Student: The target is the bacterial ATP-dependent Clp protease adapter protein ClpS: MSQNDQQGDVATQKKSKTKAQKPRLFKVIFHNDDYTTMEFVVRALEVIFNKSPAEATQIMLRIHKRGQGVAGVYSREVAETKVHQTKEWARQEGHPLMVTMEPE

The starting antibody Fv, with its heavy chain (HC) and light chain (LC) each numbered sequentially, is: VH: QVQLLQSGAELVRPGSSVKISCKASGYTFTLSFIHWVKQRPGQGLEWIGQIFPVISDTHYNGNFRDKATLTADKSSSTAYMHLSSLTSEDSAVYFCARALTISGELDYWGQGTLVTVSA VL: DIQMTQSPASLSVSVGETVTITCRASENINGKLIWYQQKQGKSPQLLVYAASKLADGVPSRFSGSGSGTQYSLKINSLQSEDFGSYYCQHFRNYIATFGAGTKLEIK

Backbone model:
């Protein structure tokens, strides 16, 4: 998403549409636990977060070894949807996976 | 269905080596752990080590670090354990087993491979 | 390394009795305790994980409990198929430790 910020104080006609501010982006974060399977984490990253098999495996390994990993960075509304979808699917499959989001 | 099929019994001489295989089927081999466990006749279970096949990351019981080497072939979904410098103390049944998670519970076990070290 | 002390080493009981096997860890293991059953001549089978959760297909007469350093496996109304050996296990930081086992013999 690119924006061209040109809003000024000059009282006038404008061809202005877009404000100077960029939408705030949010990281979606998977947190490691002892009981969520690695296969589920990879599958969730592929299906919900559109990661390739190689990328999903790398993120899963980071979650496993570092305690957490970033699944992706999105606008607020998209991040909220992905957190919800991931949590819902995890609970349906019996996984305690914790998924959060925070400003980038 | 999940299956771990191990290679057959081995009769070997002291000082030699042996390589035991564990072929996995029915699940995603690379994204689960394979553990190896020793059981001497009439005795309990002794943990040897584990391998994470996707990256070949291994961890060993310190008593086995100079005895056992764990490897995995992702293309054939097969884990291997190599035992070196065999003595009579190495005569045992050896099991492979799967853990789906880092909590380490072994939910499927191979049938075991008897290794007999005899002069 | 964590040591797992399992007791008793063996036990003779009759069908229908209630049995309790214990496992003590040398330090707090925060409920990360696993139980296996091994029948003679067979591979071990997962029985309980996370101290109290039954593995799929395990009869409800089995129950696990405990916290901290003290854990128990209880078998209510023992059946003839329950004889064999029972092992506790702890797993942490990629390292597993088994207890020495309890041999359960049916009178």
């Amino acid at each position: 998403m690119s924006q061209n910020d040109q809003q000024g104080d000059v009282a006038t006609q404008k061809k202005s549409k877009t404000k100077a501010q960029k939408p705030r982006l949010f990281k979606v974060i998977f947190h490691n636990d002892d009981y969520t399977t690695m296969e589920f984490v990879v599958r969730a990253l592929e299906v919900i977060f559109n990661k390739s098999p190689a990328e999903a495996t790398q993120i899963m390994l980071r979650i496993h070894k570092r305690g957490q990993g970033v699944a992706g960075v999105y606008s607020r509304e998209v991040a909220e949807t992905k957190v919800h979808q991931t949590k819902e699917w995890a609970r349906q499959e019996g996984h305690p996976l914790m998924v959060t989001m925070e400003p980038e | 269905q999940v299956q771990l099929l191990q290679s057959g019994a081995e009769l070997v001489r002291p000082g030699s080596s042996v390589k035991i295989s564990c072929k996995a089927s029915g699940y995603t081999f690379t994204l689960s752990f394979i553990h190896w466990v020793k059981q001497r006749p009439g005795q309990g279970l002794e943990w040897i080590g584990q391998i994470f096949p996707v990256i070949s990351d291994t961890h060993y019981n310190g008593n086995f670090r100079d005895k056992a080497t764990l490897t995995a072939d992702k293309s054939s979904s097969t884990a291997y354990m190599h035992l070196s410098s065999l003595t009579s103390e190495d005569s045992a049944v050896y099991f492979c087993a799967r853990a789906l998670t880092i909590s380490g519970e072994l939910d499927y076990w191979g049938q075991g491979t008897l290794v007999t070290v005899s002069a | 390394d964590i040591q797992m002390t399992q007791s008793p080493a063996s036990l003779s009981v009759s069908v229908g009795e209630t049995v309790t096997i214990t496992c003590r860890a040398s330090e707090n293991i925060n409920g990360k305790l696993i139980w296996y059953q091994q029948k003679q001549g067979k591979s071990p089978q997962l029985l309980v994980y996370a101290a109290s959760k039954l593995a799929d297909g395990v009869p409800s007469r089995f129950s696990g409990s405990g916290s901290g350093t003290q854990y128990s496996l209880k078998i209510n109304s023992l059946q003839s198929e329950d004889f064999g050996s029972y092992y506790c296990q702890h797993f942490r930081n990629y390292i597993a430790t088994f207890g020495a086992g309890t041999k359960l013999e049916i009178k």

Tutor: All structures and binding outcomes here are predicted from modeled complexes, not measured.

Student: What does HC I102T do?

Tutor: Predicted affinity increases. In CDR-H3, isoleucine rests against target D34 and H64, whereas threonine hydrogen-bonds to D34. A small hydroxyl-bearing residue probably suits that acidic neighbor better than a hydrocarbon does. This variant becomes the incumbent, the design to beat.

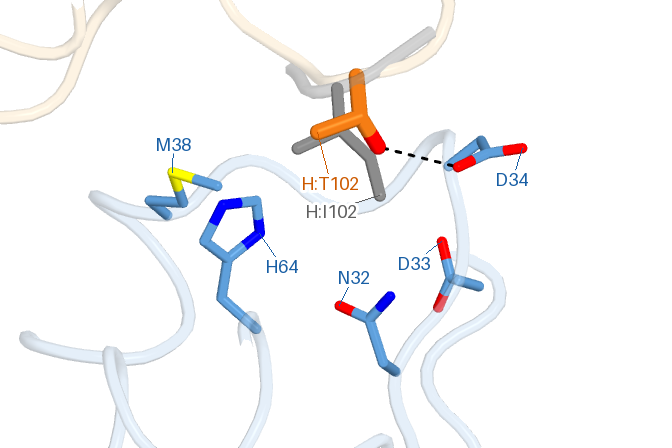
HC I102T near target D34 and H64, with the old side chain gray, the new one orange and target residues blue. In every panel, a dashed line is a polar contact in that particular model; only those that persist from model to model count as bonds in the text.

Student: And HC L31F, L100I and T102V together?

Tutor: That is a far poorer predicted binder. The incumbent sets HC L31, in CDR-H1, against target E39 and V42, and HC L100, in CDR-H3, against target T37. The variant has no reliable placement to compare. Valine lacks the hydroxyl that bonds to target D34, but any of the substitutions could be responsible.

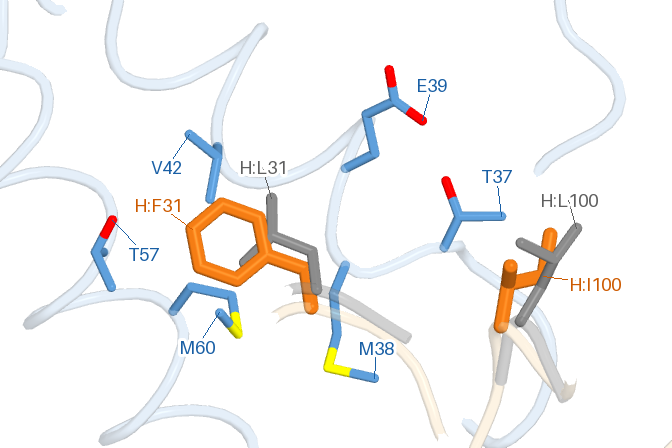
HC L31F and L100I with target T37, M38, E39 and V42.

Student: How about HC L31Y alone?

Tutor: Predicted affinity is essentially unchanged. Tyrosine keeps leucine's contacts with target E39 and V42, reaches M38 and M60, and hydrogen-bonds to T57. The ring fits this helical surface, yet the extra contacts bring no clear gain, so the incumbent stays.

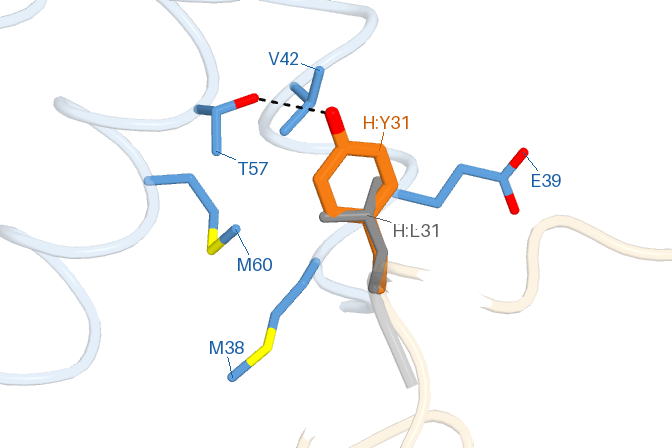
HC L31Y among target M38, E39, V42, T57 and M60.

Student: What happens with HC F33L, in CDR-H1?

Tutor: It is predicted to bind much more weakly. Both side chains touch target M38. Elsewhere, HC L100 gains a backbone hydrogen bond to target M38, and HC T102 meets target H64 while LC Y94 loses it. Perhaps the broad aromatic ring seats the methionine better than leucine can.

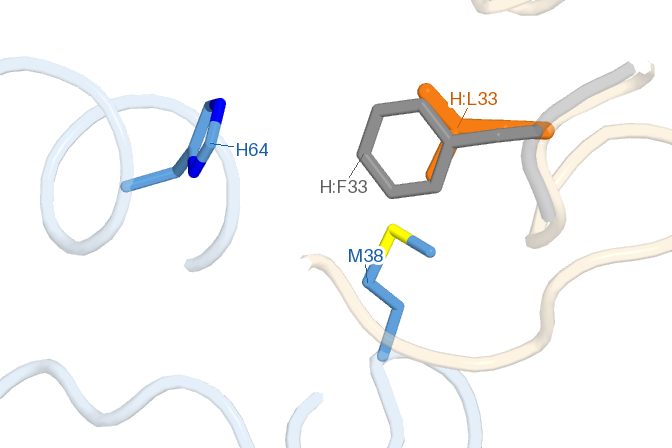
HC F33L with target M38 and H64.

Student: Suppose HC L31Y is combined with HC T101N and LC Y94N?

Tutor: This variant is a better predicted binder, and all three substitutions carry forward. HC Y31 again spreads across the helices and bonds to target T57. In CDR-H3, HC T101 bonds to the target's D34 backbone and touches Y35 and T37; asparagine instead bonds to the Y35 backbone and lies against D34 and Y35. HC T102 gains a backbone bond to target D34, while HC S103 loses one of its bonds there. In CDR-L3, LC N94 gives up tyrosine's packing and hydrogen bond with target H64. Since HC L31Y alone is neutral, the other substitutions probably matter, but their effects cannot be separated.

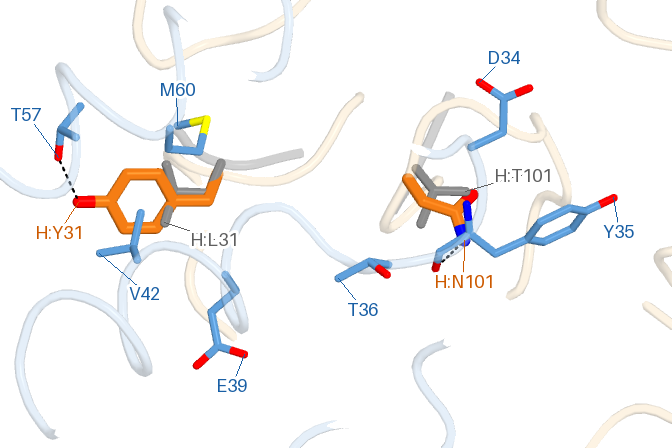
HC L31Y and T101N with target D34, Y35, E39, V42 and T57.

Student: What about HC P53V, in CDR-H2?

Tutor: Predicted affinity increases, making this the incumbent. Neither proline nor valine has a lasting contact with the target, but HC L100 gains a backbone hydrogen bond to target M38. Replacing proline may let the loops settle differently. That bond also appears with HC F33L, though, so it is no guarantee of improvement.

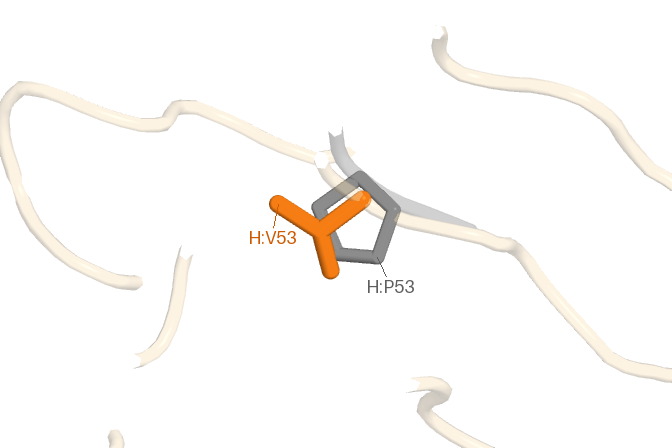
HC P53V, with no target residue near enough to draw.

Student: How do HC L100V, HC N101D and LC R92K fare?

Tutor: They yield a poorer predicted binder, docked differently. HC positions 100 and 101 leave the target loop spanning D34 to T37: valine grazes target V47 and aspartate sits against it. LC position 92, in CDR-L3, makes no persistent contact either way. A negative charge near target D34 may be unfavorable, but this combination does not isolate it.

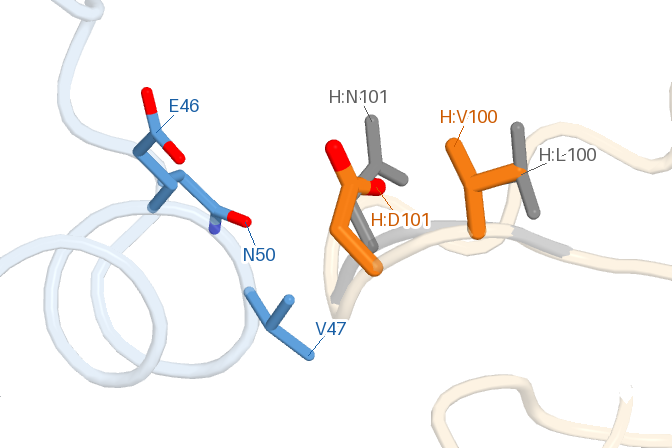
HC N101D and L100V near target E46, V47 and N50, with the old binder overlaid on the new pose.

Student: And HC T28D, L100D and N101Y?

Tutor: Predicted affinity decreases sharply, and no trustworthy arrangement emerges. In the incumbent, HC T28 of CDR-H1 hydrogen-bonds to target E39, while HC L100 and N101 hold the target loop. Adding carboxylates to face an acidic site could cause repulsion, and tyrosine could crowd the loop; the individual costs are unknown.

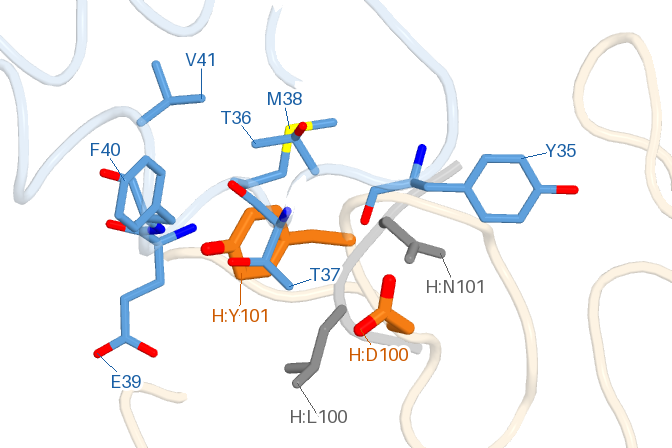
HC N101Y and L100D near target Y35, T37 and E39, with the variant overlaid on the earlier pose.

Student: What does HC N101Q do?

Tutor: The variant is predicted to bind far more weakly. Glutamine keeps the bond to the target's Y35 backbone but packs against Y35 and T37 instead of D34 and Y35. HC L100 loses its backbone bond to target M38, and HC Y31 its packing against target T57. The amide is the same, so the extra methylene probably pushes neighboring residues out of position.

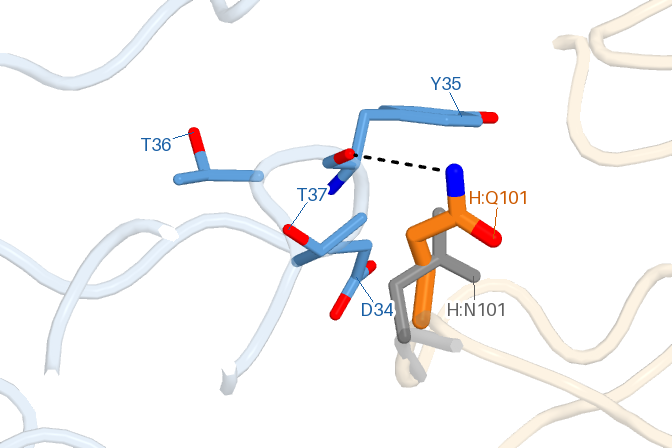
HC N101Q beside target D34, Y35, T36 and T37.

Student: What if HC Y31S is made?

Tutor: Predicted affinity decreases. Tyrosine covers target M38, E39, V42, T57 and M60, whereas serine ends up against target W89 in a different binding orientation. Leucine and tyrosine perform alike here, which suggests the position needs nonpolar bulk that serine lacks.

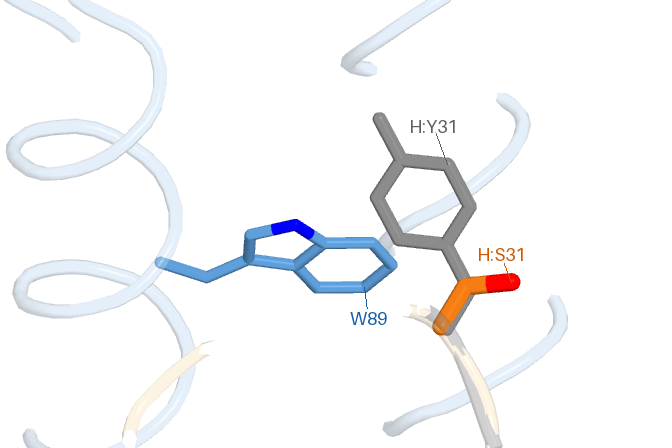
HC Y31S beside target W89, with the old binder overlaid on the new pose.

Student: How about HC T28I, Y31M and S103N?

Tutor: The result is a poorer predicted binder. Isoleucine only brushes target E39, losing threonine's hydrogen bond. Methionine retains much of tyrosine's packing but none of its contact with target T57. In CDR-H3, asparagine keeps serine's backbone bond to target D34 and its packing on D34 and Y35, and adds a bond to Y35. The losses may outweigh that addition, though no single substitution can be blamed.

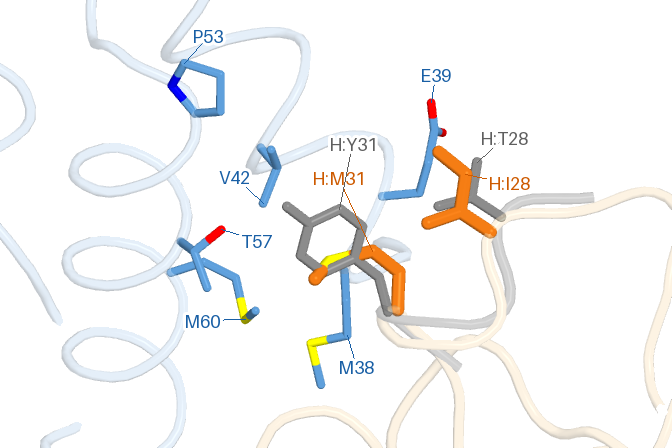
HC Y31M and T28I with target M38, E39, V42, T57 and M60.

Student: And HC Y31N?

Tutor: It is predicted to bind more weakly. As with serine, the antibody relocates, and HC position 31 trades its helical patch for target W89. A short polar side chain seems unable to anchor against the target's methionines and valine.

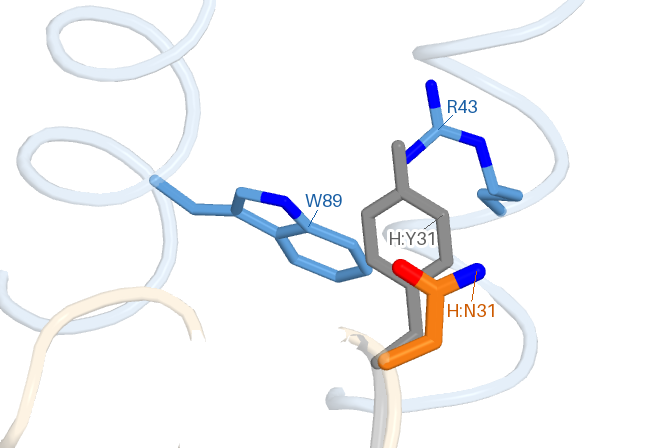
HC Y31N near target R43 and W89, with the old binder overlaid on the new pose.

Student: What about HC E105S, in CDR-H3?

Tutor: Predicted affinity holds about level. Glutamate only skims target Y35, and serine makes no regular contact. This peripheral position appears to contribute little, and the incumbent stands.

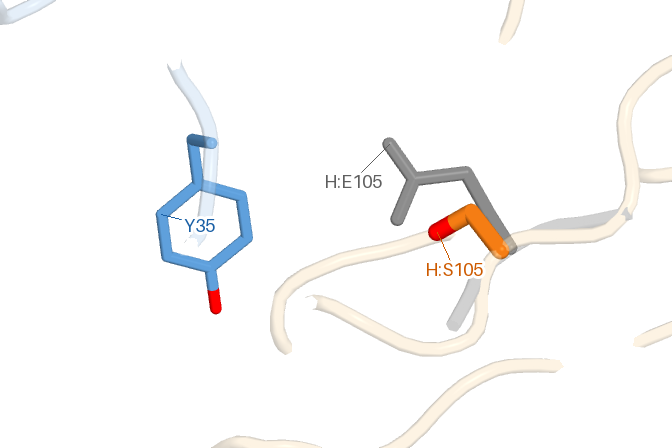
HC E105S near target Y35.

Student: What comes of HC I55E, N101G and T102S?

Tutor: Together they give a much poorer predicted binder. In CDR-H2, glutamate keeps isoleucine's contact with target L61 and adds a salt bridge to K65. Glycine, however, loses the bond to the target's Y35 backbone and scarcely reaches D34 and T36. Serine keeps the backbone bond to target D34, but its other hydrogen bond switches from D34 to H64. HC F52 also loses target M60. A loosened CDR-H3 may cost more than the salt bridge repays, though the effects are entangled.

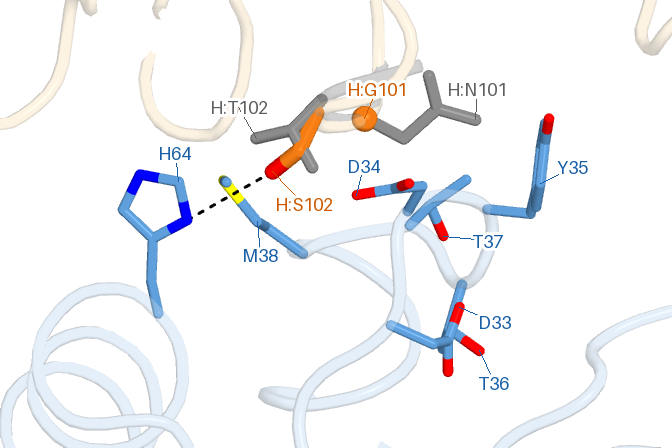
HC T102S and N101G with target D34, Y35, T36 and H64.

Student: How does HC L100F do?

Tutor: Predicted affinity decreases greatly. Phenylalanine still touches target T37 and now reaches E39, but leucine's backbone bond to M38 disappears. The larger ring may hold the two main chains apart.

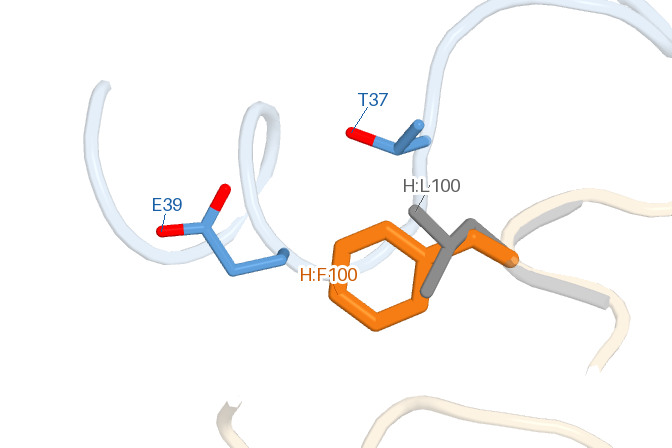
HC L100F with target T37 and E39.

Student: And HC N101Y by itself?

Tutor: It is predicted to bind much more weakly. Tyrosine lies along target Y35, T36 and T37, without asparagine's bond to the Y35 backbone. HC T28 and T102 gain some packing, but HC F52 loses target H64 and, as with glutamine, the HC L100 backbone bond and HC Y31 packing against target T57 vanish. This position seems to have little room for larger side chains.

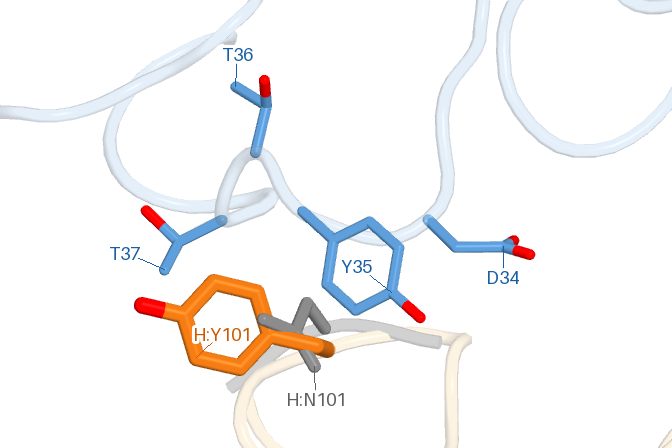
HC N101Y beside target D34, Y35, T36 and T37.

Student: Which design comes out best overall?

Tutor: The one carrying HC L31Y, P53V, T101N and I102T with LC Y94N. It has a confidently modeled interface and is predicted to bind far more tightly than the starting Fv: VH: QVQLLQSGAELVRPGSSVKISCKASGYTFTYSFIHWVKQRPGQGLEWIGQIFVVISDTHYNGNFRDKATLTADKSSSTAYMHLSSLTSEDSAVYFCARALNTSGELDYWGQGTLVTVSA VL: DIQMTQSPASLSVSVGETVTITCRASENINGKLIWYQQKQGKSPQLLVYAASKLADGVPSRFSGSGSGTQYSLKINSLQSEDFGSYYCQHFRNNIATFGAGTKLEIK

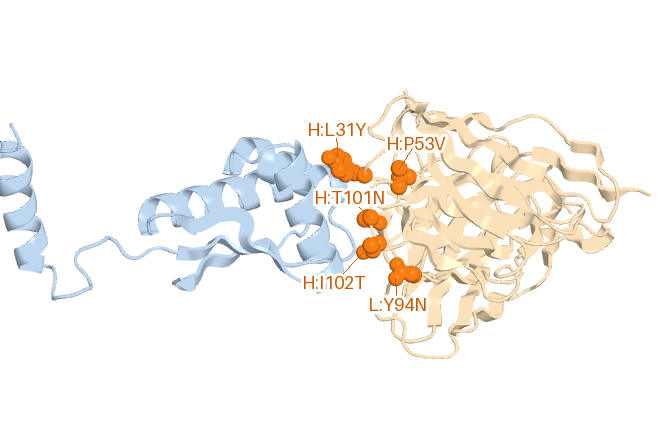
The final complex, with the target pale blue, the binder pale orange and side chains that differ from the start as orange spheres.

Student: So what does ClpS want from a binder?

Tutor: At the target's D34 to T37 loop, the predictions favor compact polar residues that hydrogen-bond to its backbone and to D34: HC N101, T102 and S103. HC L100 lies against target T37, while LC K32 pairs with target D34 and LC A50 touches target Y35.

On the helices, they favor nonpolar bulk: tyrosine or leucine at HC 31, phenylalanine at HC 33 against target M38, and HC F52 and I55 around target L61. HC T28 supplies a hydrogen bond to target E39, and valine is preferred to proline at HC 53 despite making no steady contact.

They disfavor short polar residues at HC 31, leucine at HC 33, phenylalanine at HC 100, and glutamine or tyrosine at HC 101. Acidic residues near target D34 and E39 also look risky, though that evidence comes only from combined substitutions.